# Designing a minibinder for a Paraglaciecola STAS/SEC14 domain-containing protein

The target is a STAS/SEC14 domain-containing protein from Paraglaciecola.

Target sequence: MIEHGSFELEITGNVLILRAFDSWNYQTASRWVEETKELASHLKSNPWLCICDLTQWELATPDIHYAVLDLNLWLDENNLRYLAIVHNSALQKAVLQKSHEVFRNVEVEYFSNLDEGYAWLESVSSSLDSKNSKASNHL

Starting binder sequence: SAERDELLYQEAREVFEIIEYHDTLTDEELDDIEEELRGHYAGTSNPALRAIINELIAEIRKKKQ

A model of the two together, with the target as the first chain:
């Protein structure tokens, strides 16, 4: 099946940035999962942050939820600490909130504009650097 | 388009299950969902999509009071 929709991934410092575009099918979500794990493997030895810019993301086929679950479980076990979701839809937000219920170690926050998402990450990154140590997170 | 309506139908069904069985959304979040659904209802002539939107709005109102 041909991919529908697209994404961009990049790392800046200890922040992984996703930009998602258009409507996704399973093939796109599956590639997103694999590429995210590959890039995040460069970050995962220490606590790190992620922002998902979904402002240009539309709809997705329901079968992507299996890929989303797989990635979220992996992220939770691999040192992601803060996740900013920048959404454009209340329906989309509700679905994402449900999918994020698996997180035990990740704090997720939702924003309706990108500047607020980045501002939040900046604020929690300062807190992370000053307080979060291996001894503190021992438990 | 027919493809977009089908995707939105599937998303609406998913949100219906979330609201009906999991009860995790605040009244403010439910209000935002209802407003968006009314926009989708006005923008489609698809009878199945209109029906699920109406059912979802009814469930939202039930959950709020």
């Amino acid at each position: 099946m041909i991919e529908h929709g697209s994404f961009e991934l990049e790392i800046t410092g200890n922040v992984l940035i996703l930009r998602a575009f258009d409507s996704w099918n399973y093939q796109t979500a599956s590639r997103w999962v694999e590429e995210t794990k590959e890039l995040a493997s460069h970050l995962k030895s220490n606590p790190w942050l992620c922002i998902c810019d979904l402002t240009q993301w539309e709809l997705a086929t329901p079968d992507i939820h299996y890929a989303v679950l797989d990635l979220n479980l992996w992220l939770d076990e691999n040192n992601l600490r803060y996740l900013a979701i920048v959404h454009n839809s209340a329906l989309q937000k509700a679905v994402l909130q449900k999918s994020h219920e698996v997180f035990r170690n990740v704090e997720v926050e939702y924003f309706s504009n990108l500047d607020e998402g980045y501002a939040w990450l900046e604020s929690v990154s300062s807190s992370l650097d000053s307080k979060n140590s291996k001894a503190s997170n021992h438990l | 388009s027919a493809e977009r309506d089908e995707l939105l139908y599937q998303e609406a069904r998913e949100v219906f299950e979330i609201i009906e069985y999991h009860d995790t959304l605040t009244d403010e979040e439910l209000d935002d969902i209802e407003e968006e659904l009314r926009g989708h209802y006005a923008g489609t002539s698809n009878p199945a999509l209109r029906a699920i939107i109406n059912e979802l709005i009814a469930e939202i109102r039930k959950k709020k009071q």

All structures and outcomes here are computed predictions, and none is an experimental measurement.

## E36→T

Is E36→T likely to hurt the interaction with the target? Yes, predicted binding is far weaker. E36, in the binder's second helix, lies against the target's S89 and L91 and hydrogen bonds to S89 and the backbone of A90 and L91. With threonine, the binder has no reliable modelled placement. The shorter side chain probably cannot reach these partners or replace the carboxylate's hydrogen bonding.

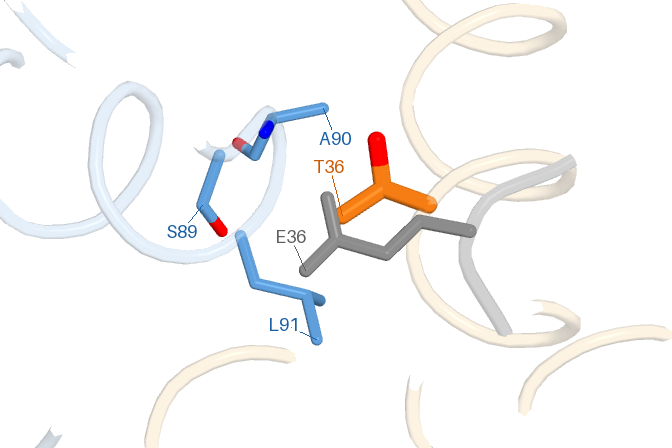
E36→T laid onto the earlier design's pose beside target S89, A90 and L91, with the old side chain gray, the new one orange and target residues blue. Throughout, dashed lines are the polar contacts of just the one model drawn; the text counts only contacts that most of the models share.

## E35→A

Will the target be bound less tightly after E35→A? No, more tightly, according to the prediction. Neither glutamate nor alanine at this second-helix position keeps a steady contact with the target, so contacts don't explain the gain. Alanine may stabilize the helix or ease repulsion along an acidic stretch of the binder. This variant becomes the best design so far.

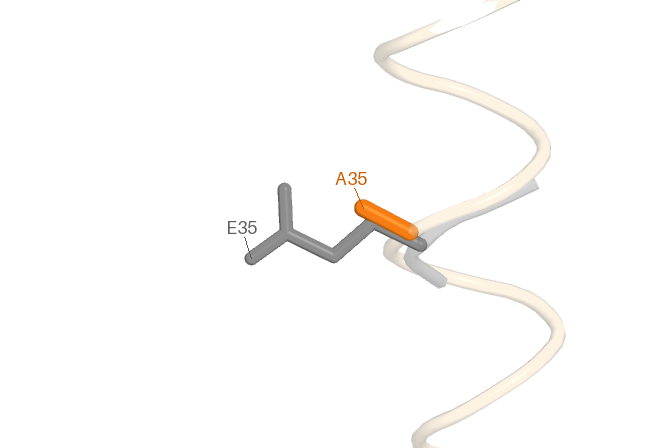
E35→A, with no target residue near enough to draw.

## H40→N

Does H40→N affect how the binder binds the target? It seems to: predicted binding weakens sharply. H40, in the binder's second helix, only grazes the target's L91, yet asparagine leaves the binder without a dependable docking position. So light a contact hardly accounts for the loss, and histidine may instead help shape the binder itself.

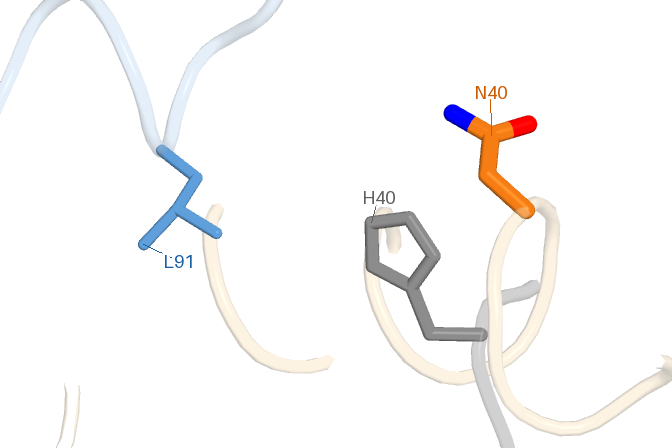
H40→N beside the target's L91.

## I18→T

Is the interaction likely to be reinforced by I18→T? No, it is likely to be badly undermined. In the binder's first helix, I18 rests against the target's V95 and K98, whereas the threonine variant has no convincing modelled fit. Threonine keeps the branched shape but is smaller and carries a hydroxyl, probably a poor match for valine and the hydrocarbon stem of lysine.

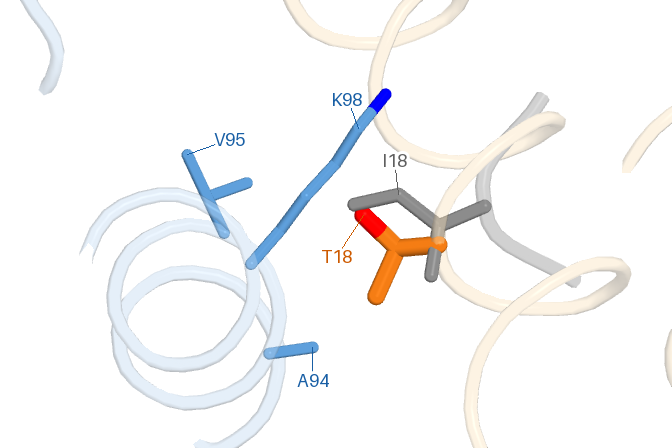
I18→T beside the target's A94, V95 and K98.

## E14→L + L25→F

Is E14→L + L25→F likely to hurt the interaction? No, predicted binding stays about the same. In the binder's first helix, E14 touches and hydrogen bonds to the target's H65, while leucine meets target V95 instead. In the binder's loop, phenylalanine keeps L25's contact with target A94. The new nonpolar contact may offset the lost hydrogen bond, though the two effects cannot be separated. Neither substitution is kept.

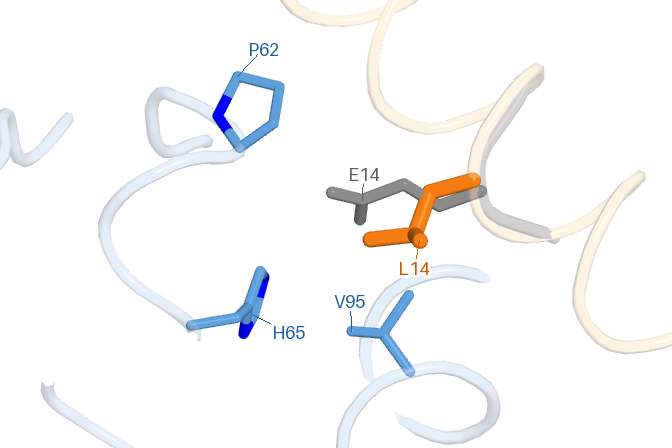
E14→L beside the target's P62, H65 and V95.

## L7→E

Will the target be bound less tightly after L7→E? Yes, much less tightly in the prediction. L7, in the binder's first helix, covers the target's loop residues L59 and T61, but glutamate retains only L59. The binder's L8 also loses L59, while its E11 gains a hydrogen bond to the backbone of target Q92. That bond apparently cannot make up for putting a charge into a largely nonpolar contact.

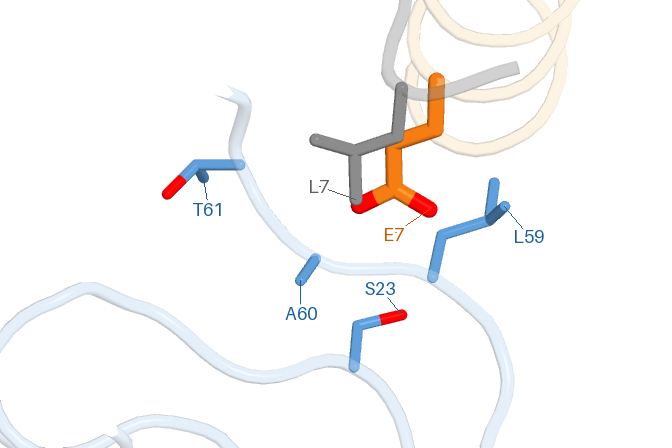
L7→E beside the target's S23, L59, A60 and T61.

## E11→L + H22→E

Does E11→L + H22→E affect binding? It seems to: predicted binding improves. Both sites are in the binder's first helix. E11 lies against the target's L59 and L91, while leucine meets L91 and Q92, plausibly a better match for these mostly greasy surroundings.

At binder position 22, glutamate stays against target K98 and turns histidine's hydrogen bond with it into a salt bridge, despite the like charge of target E101 nearby. The binder's E36 also regains a hydrogen bond to the target's L91 backbone. Neither substitution can be credited alone, and both join E35→A in the best design so far.

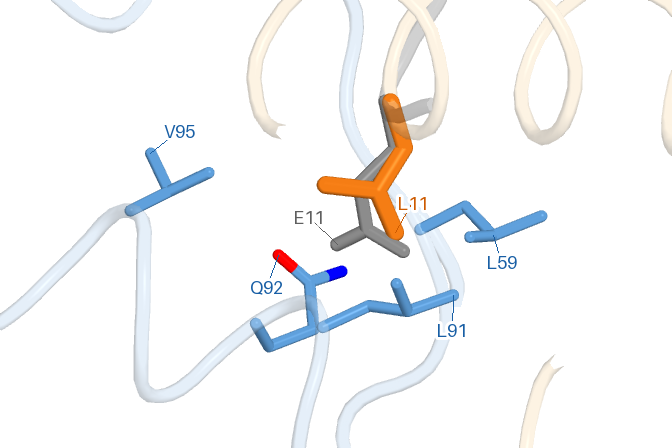
E11→L beside the target's L59, L91, Q92 and V95.

## L11→R

Is the interaction likely to be reinforced by L11→R? No, the prediction has it severely undermined. The binder's new L11 sits against the target's L91 and Q92, and with arginine no trustworthy complex emerges. The original glutamate did allow docking here, so the trouble may be arginine's length and positive charge in a tight, mostly nonpolar space.

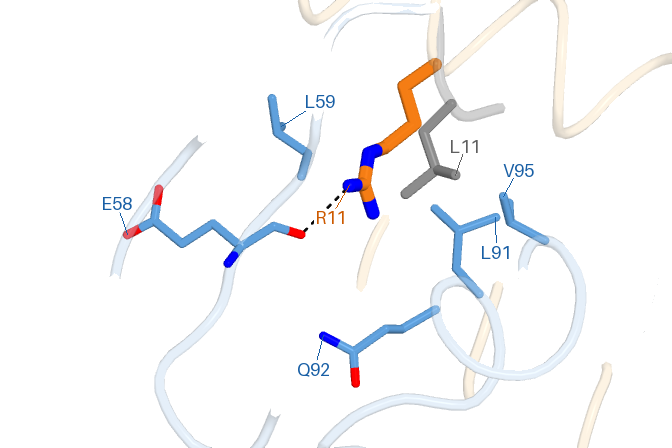
L11→R beside the target's E58, L59, L91, Q92 and V95.

## E3→F + E29→Q

Is E3→F + E29→Q likely to hurt the interaction? No, it probably stays much the same. Early in the binder's first helix, E3 touches the target's I2, whereas phenylalanine just brushes target T61. In the second helix, position 29 trades a salt bridge with target K93 for a hydrogen bond to Q97. The binder's L7 also picks up target A60. These exchanges may roughly balance, and the pair is not kept.

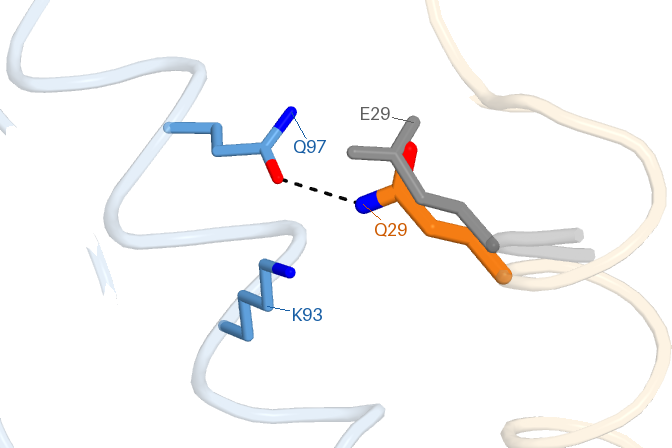
E29→Q beside the target's K93 and Q97.

## H40→F

Will the target be bound less tightly after H40→F? Yes, predicted binding drops steeply. Phenylalanine skims the target's L91 just as histidine does, but the binder's first helix shifts its contacts. Its L11 leaves target L91 and Q92 for L59 and P62, its L8 loses L59, and its I18 gains A94. Since asparagine also fares poorly, histidine's particular shape and polarity may help seat the helices. H40 stays.

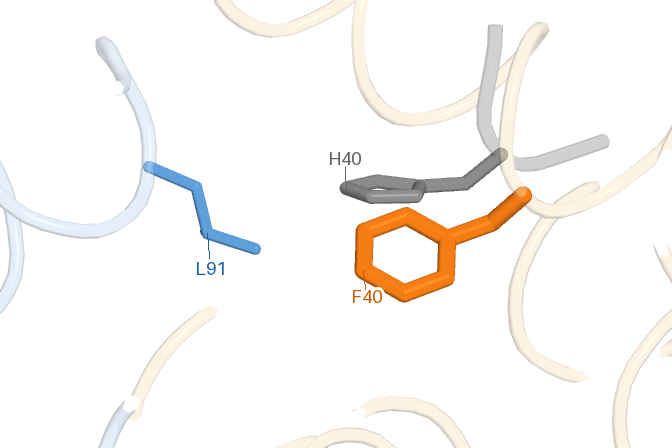
H40→F beside the target's L91.

## L8→Q

Does L8→Q affect binding? It seems to: predicted binding becomes far weaker. The binder's first-helix L8 leans on the target's L59, and with glutamine the model cannot place the binder with any certainty. A polar amide is probably a poor replacement in this leucine-to-leucine contact.

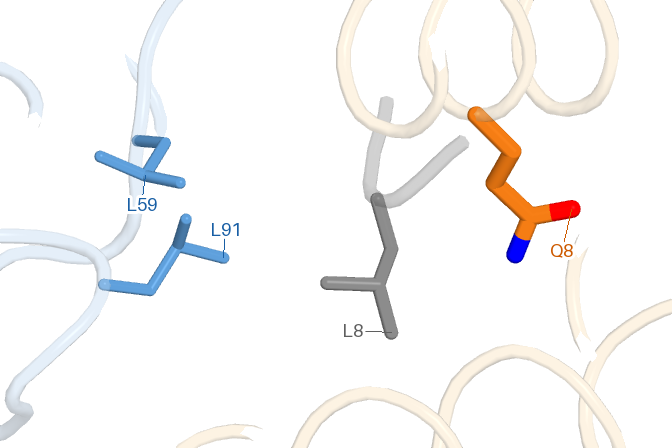
L8→Q beside the target's L59 and L91.

## I33→L

Is the interaction likely to be reinforced by I33→L? No, it is likely left about as it is. I33, in the binder's second helix, contacts the target's A90. Leucine keeps that contact and adds L91, while the binder's E36 loses its hydrogen bond to the L91 backbone. Either nonpolar shape seems acceptable, and I33 is retained.

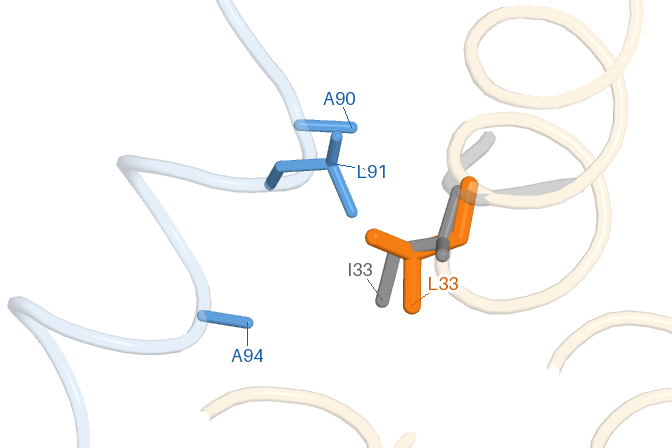
I33→L beside the target's A90, L91 and A94.

## I18→A + E29→Q

Is I18→A + E29→Q likely to hurt the interaction? Yes, predicted binding weakens. Where the binder's I18 presses against target V95 and K98, alanine makes only glancing contact with A94 and K98. Binder position 29 again swaps its salt bridge with target K93 for a hydrogen bond to Q97. The binder's I33 gains target L91, and its E36 loses the hydrogen bond to that residue's backbone.

Lost bulk at position 18 is a plausible cause, since E29→Q was tolerated alongside E3→F, but this pair doesn't isolate it. Neither substitution is carried forward.

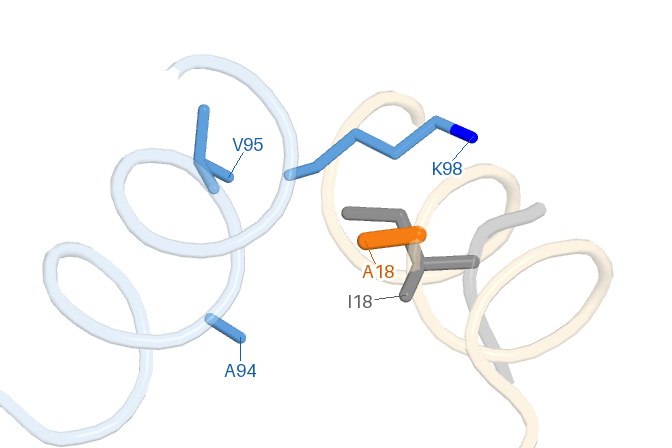
I18→A beside the target's A94, V95 and K98.

## D31→S

Will the target be bound less tightly after D31→S? No, about equally tightly, by the prediction. Neither aspartate nor serine at this site in the binder's second helix has a lasting contact with the target. Removing a charge away from the interface is evidently no guarantee of improvement, and D31 stays.

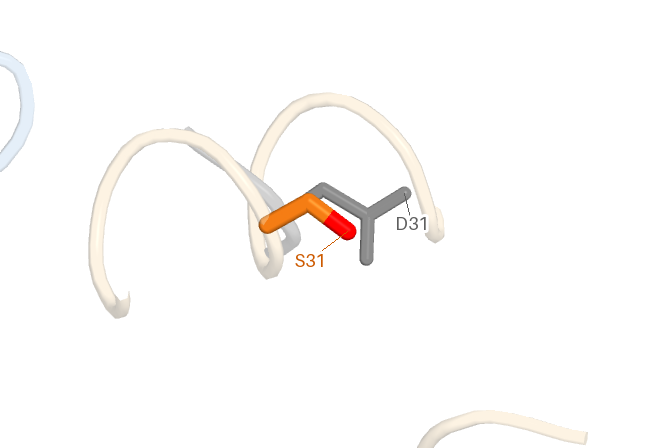
D31→S, with no target residue near enough to draw.

## R4→N + V15→M

Does R4→N + V15→M affect binding? It seems to: predicted binding weakens greatly. In the binder's first helix, R4 forms a salt bridge with target E58, while asparagine merely touches L59. Methionine keeps V15's contact with target L91 and extends to A94.

Elsewhere, the binder's L11 loses target Q92, its I18 loses K98, and its E29 loses the salt bridge with K93. The missing positive charge, crowding by methionine, or both could be responsible. The pair is dropped.

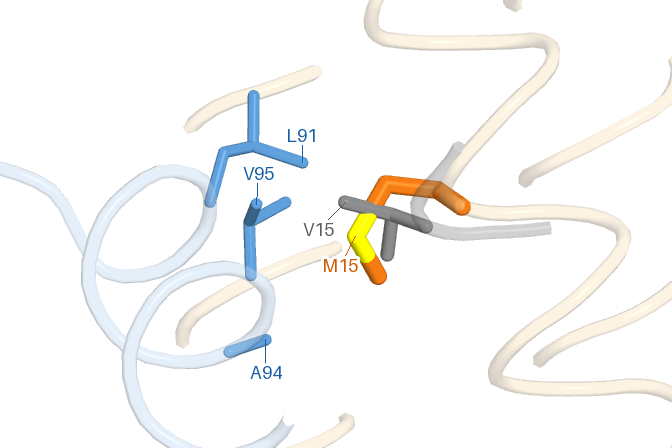
V15→M beside the target's L91, A94 and V95.

## L7→Y

Is the interaction likely to be reinforced by L7→Y? No, it is expected to suffer heavily. The binder's L7 fits against target L59 and T61, but tyrosine leaves no credible docked arrangement. Taken with the glutamate result, this suggests a site that suits a medium-sized nonpolar side chain, with little tolerance for a charge or a large ring.

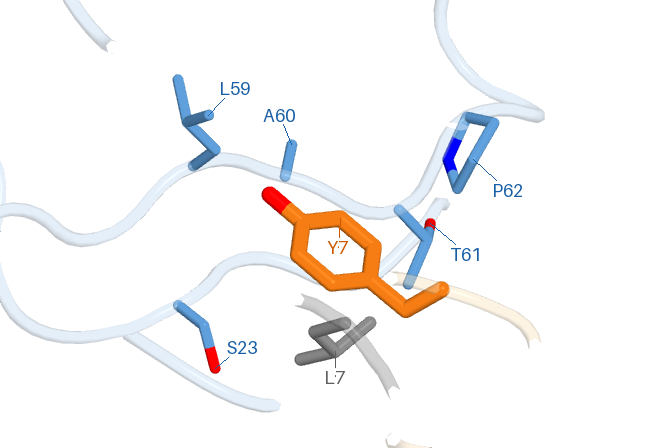
L7→Y beside the target's S23, L59, A60, T61 and P62.

## Q10→W

Is Q10→W likely to hurt the interaction? No, predicted binding is essentially unchanged. Q10, in the binder's first helix, rests on the target's P62, and so does tryptophan. Aromatic rings often stack well on proline, but this one finds no additional partner and is not adopted.

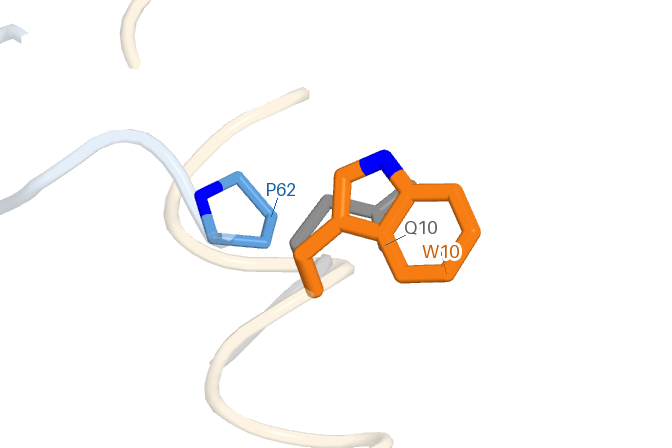
Q10→W beside the target's P62.

## E3→Q + I18→L

Will the target be bound less tightly after E3→Q + I18→L? No, it is predicted to be held about as tightly. Glutamine at binder position 3 gives up the contact with target I2. Leucine at position 18 keeps target V95 and K98 and adds A94. Unlike threonine and alanine, it preserves isoleucine's nonpolar bulk, which may be what this patch needs. The best design so far is unchanged.

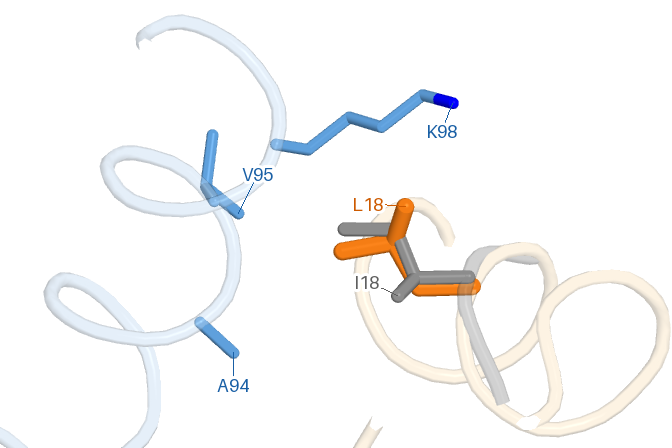
I18→L beside the target's A94, V95 and K98.

## Q10→F

Does Q10→F affect binding? It doesn't appear to in the prediction. Like glutamine and tryptophan, phenylalanine at binder position 10 lies against the target's P62. The site seems to accept quite different side chains without rewarding a ring, so Q10 remains.

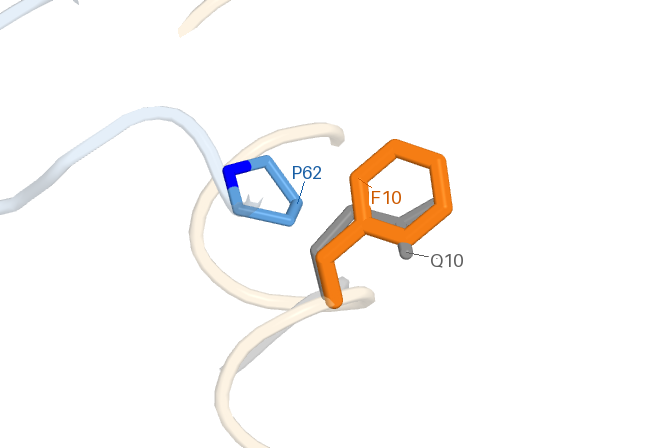
Q10→F beside the target's P62.

## The best design

The best design overall carries E11→L + H22→E + E35→A. It is predicted to bind far better than the starting binder, and its interface is modelled with confidence.

Final binder sequence: SAERDELLYQLAREVFEIIEYEDTLTDEELDDIEAELRGHYAGTSNPALRAIINELIAEIRKKKQ

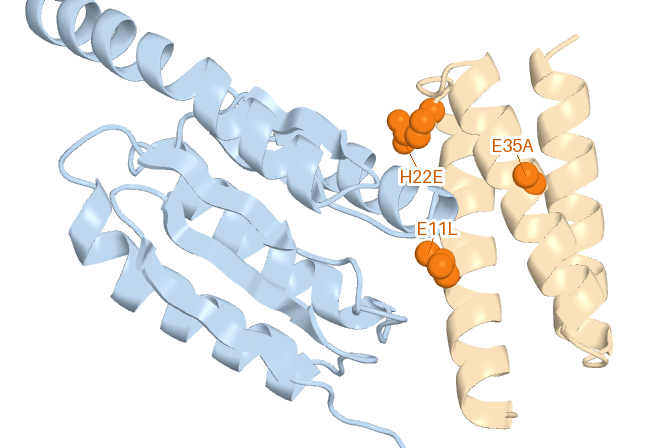
The whole final complex, with the target pale blue, the binder pale orange and the side chains that differ from the start as orange spheres.

## What this target wants from a binder

The predictions favor a nonpolar stripe along the binder's first helix. L7 and L8 cover the target's L59, L11 and V15 meet L91, and I18 meets V95 and K98. From the second helix, I33 and L37 add contacts with target A90 and L91. Medium-sized aliphatic side chains look best suited, with leucine an acceptable alternative at binder positions 18 and 33.

Around this stripe, the predictions favor well-placed polar partners, especially the binder's E36 for hydrogen bonding to target S89 and the backbone of A90 and L91. Salt bridges join binder R4 to target E58, E22 to K98, and E29 to K93, though none is tested alone and the last seems replaceable. Histidine at binder position 40 and alanine at 35 are also preferred, for reasons their direct contacts don't reveal.

The modelled results argue against glutamate or tyrosine at binder position 7, glutamine at 8, arginine at 11, threonine at 18 or 36, and asparagine or phenylalanine at 40. They also disfavor R4→N + V15→M and I18→A + E29→Q. Binder positions 3, 10, 14, 25 and 31 appear more forgiving, although the substitutions tried there bring no predicted gain.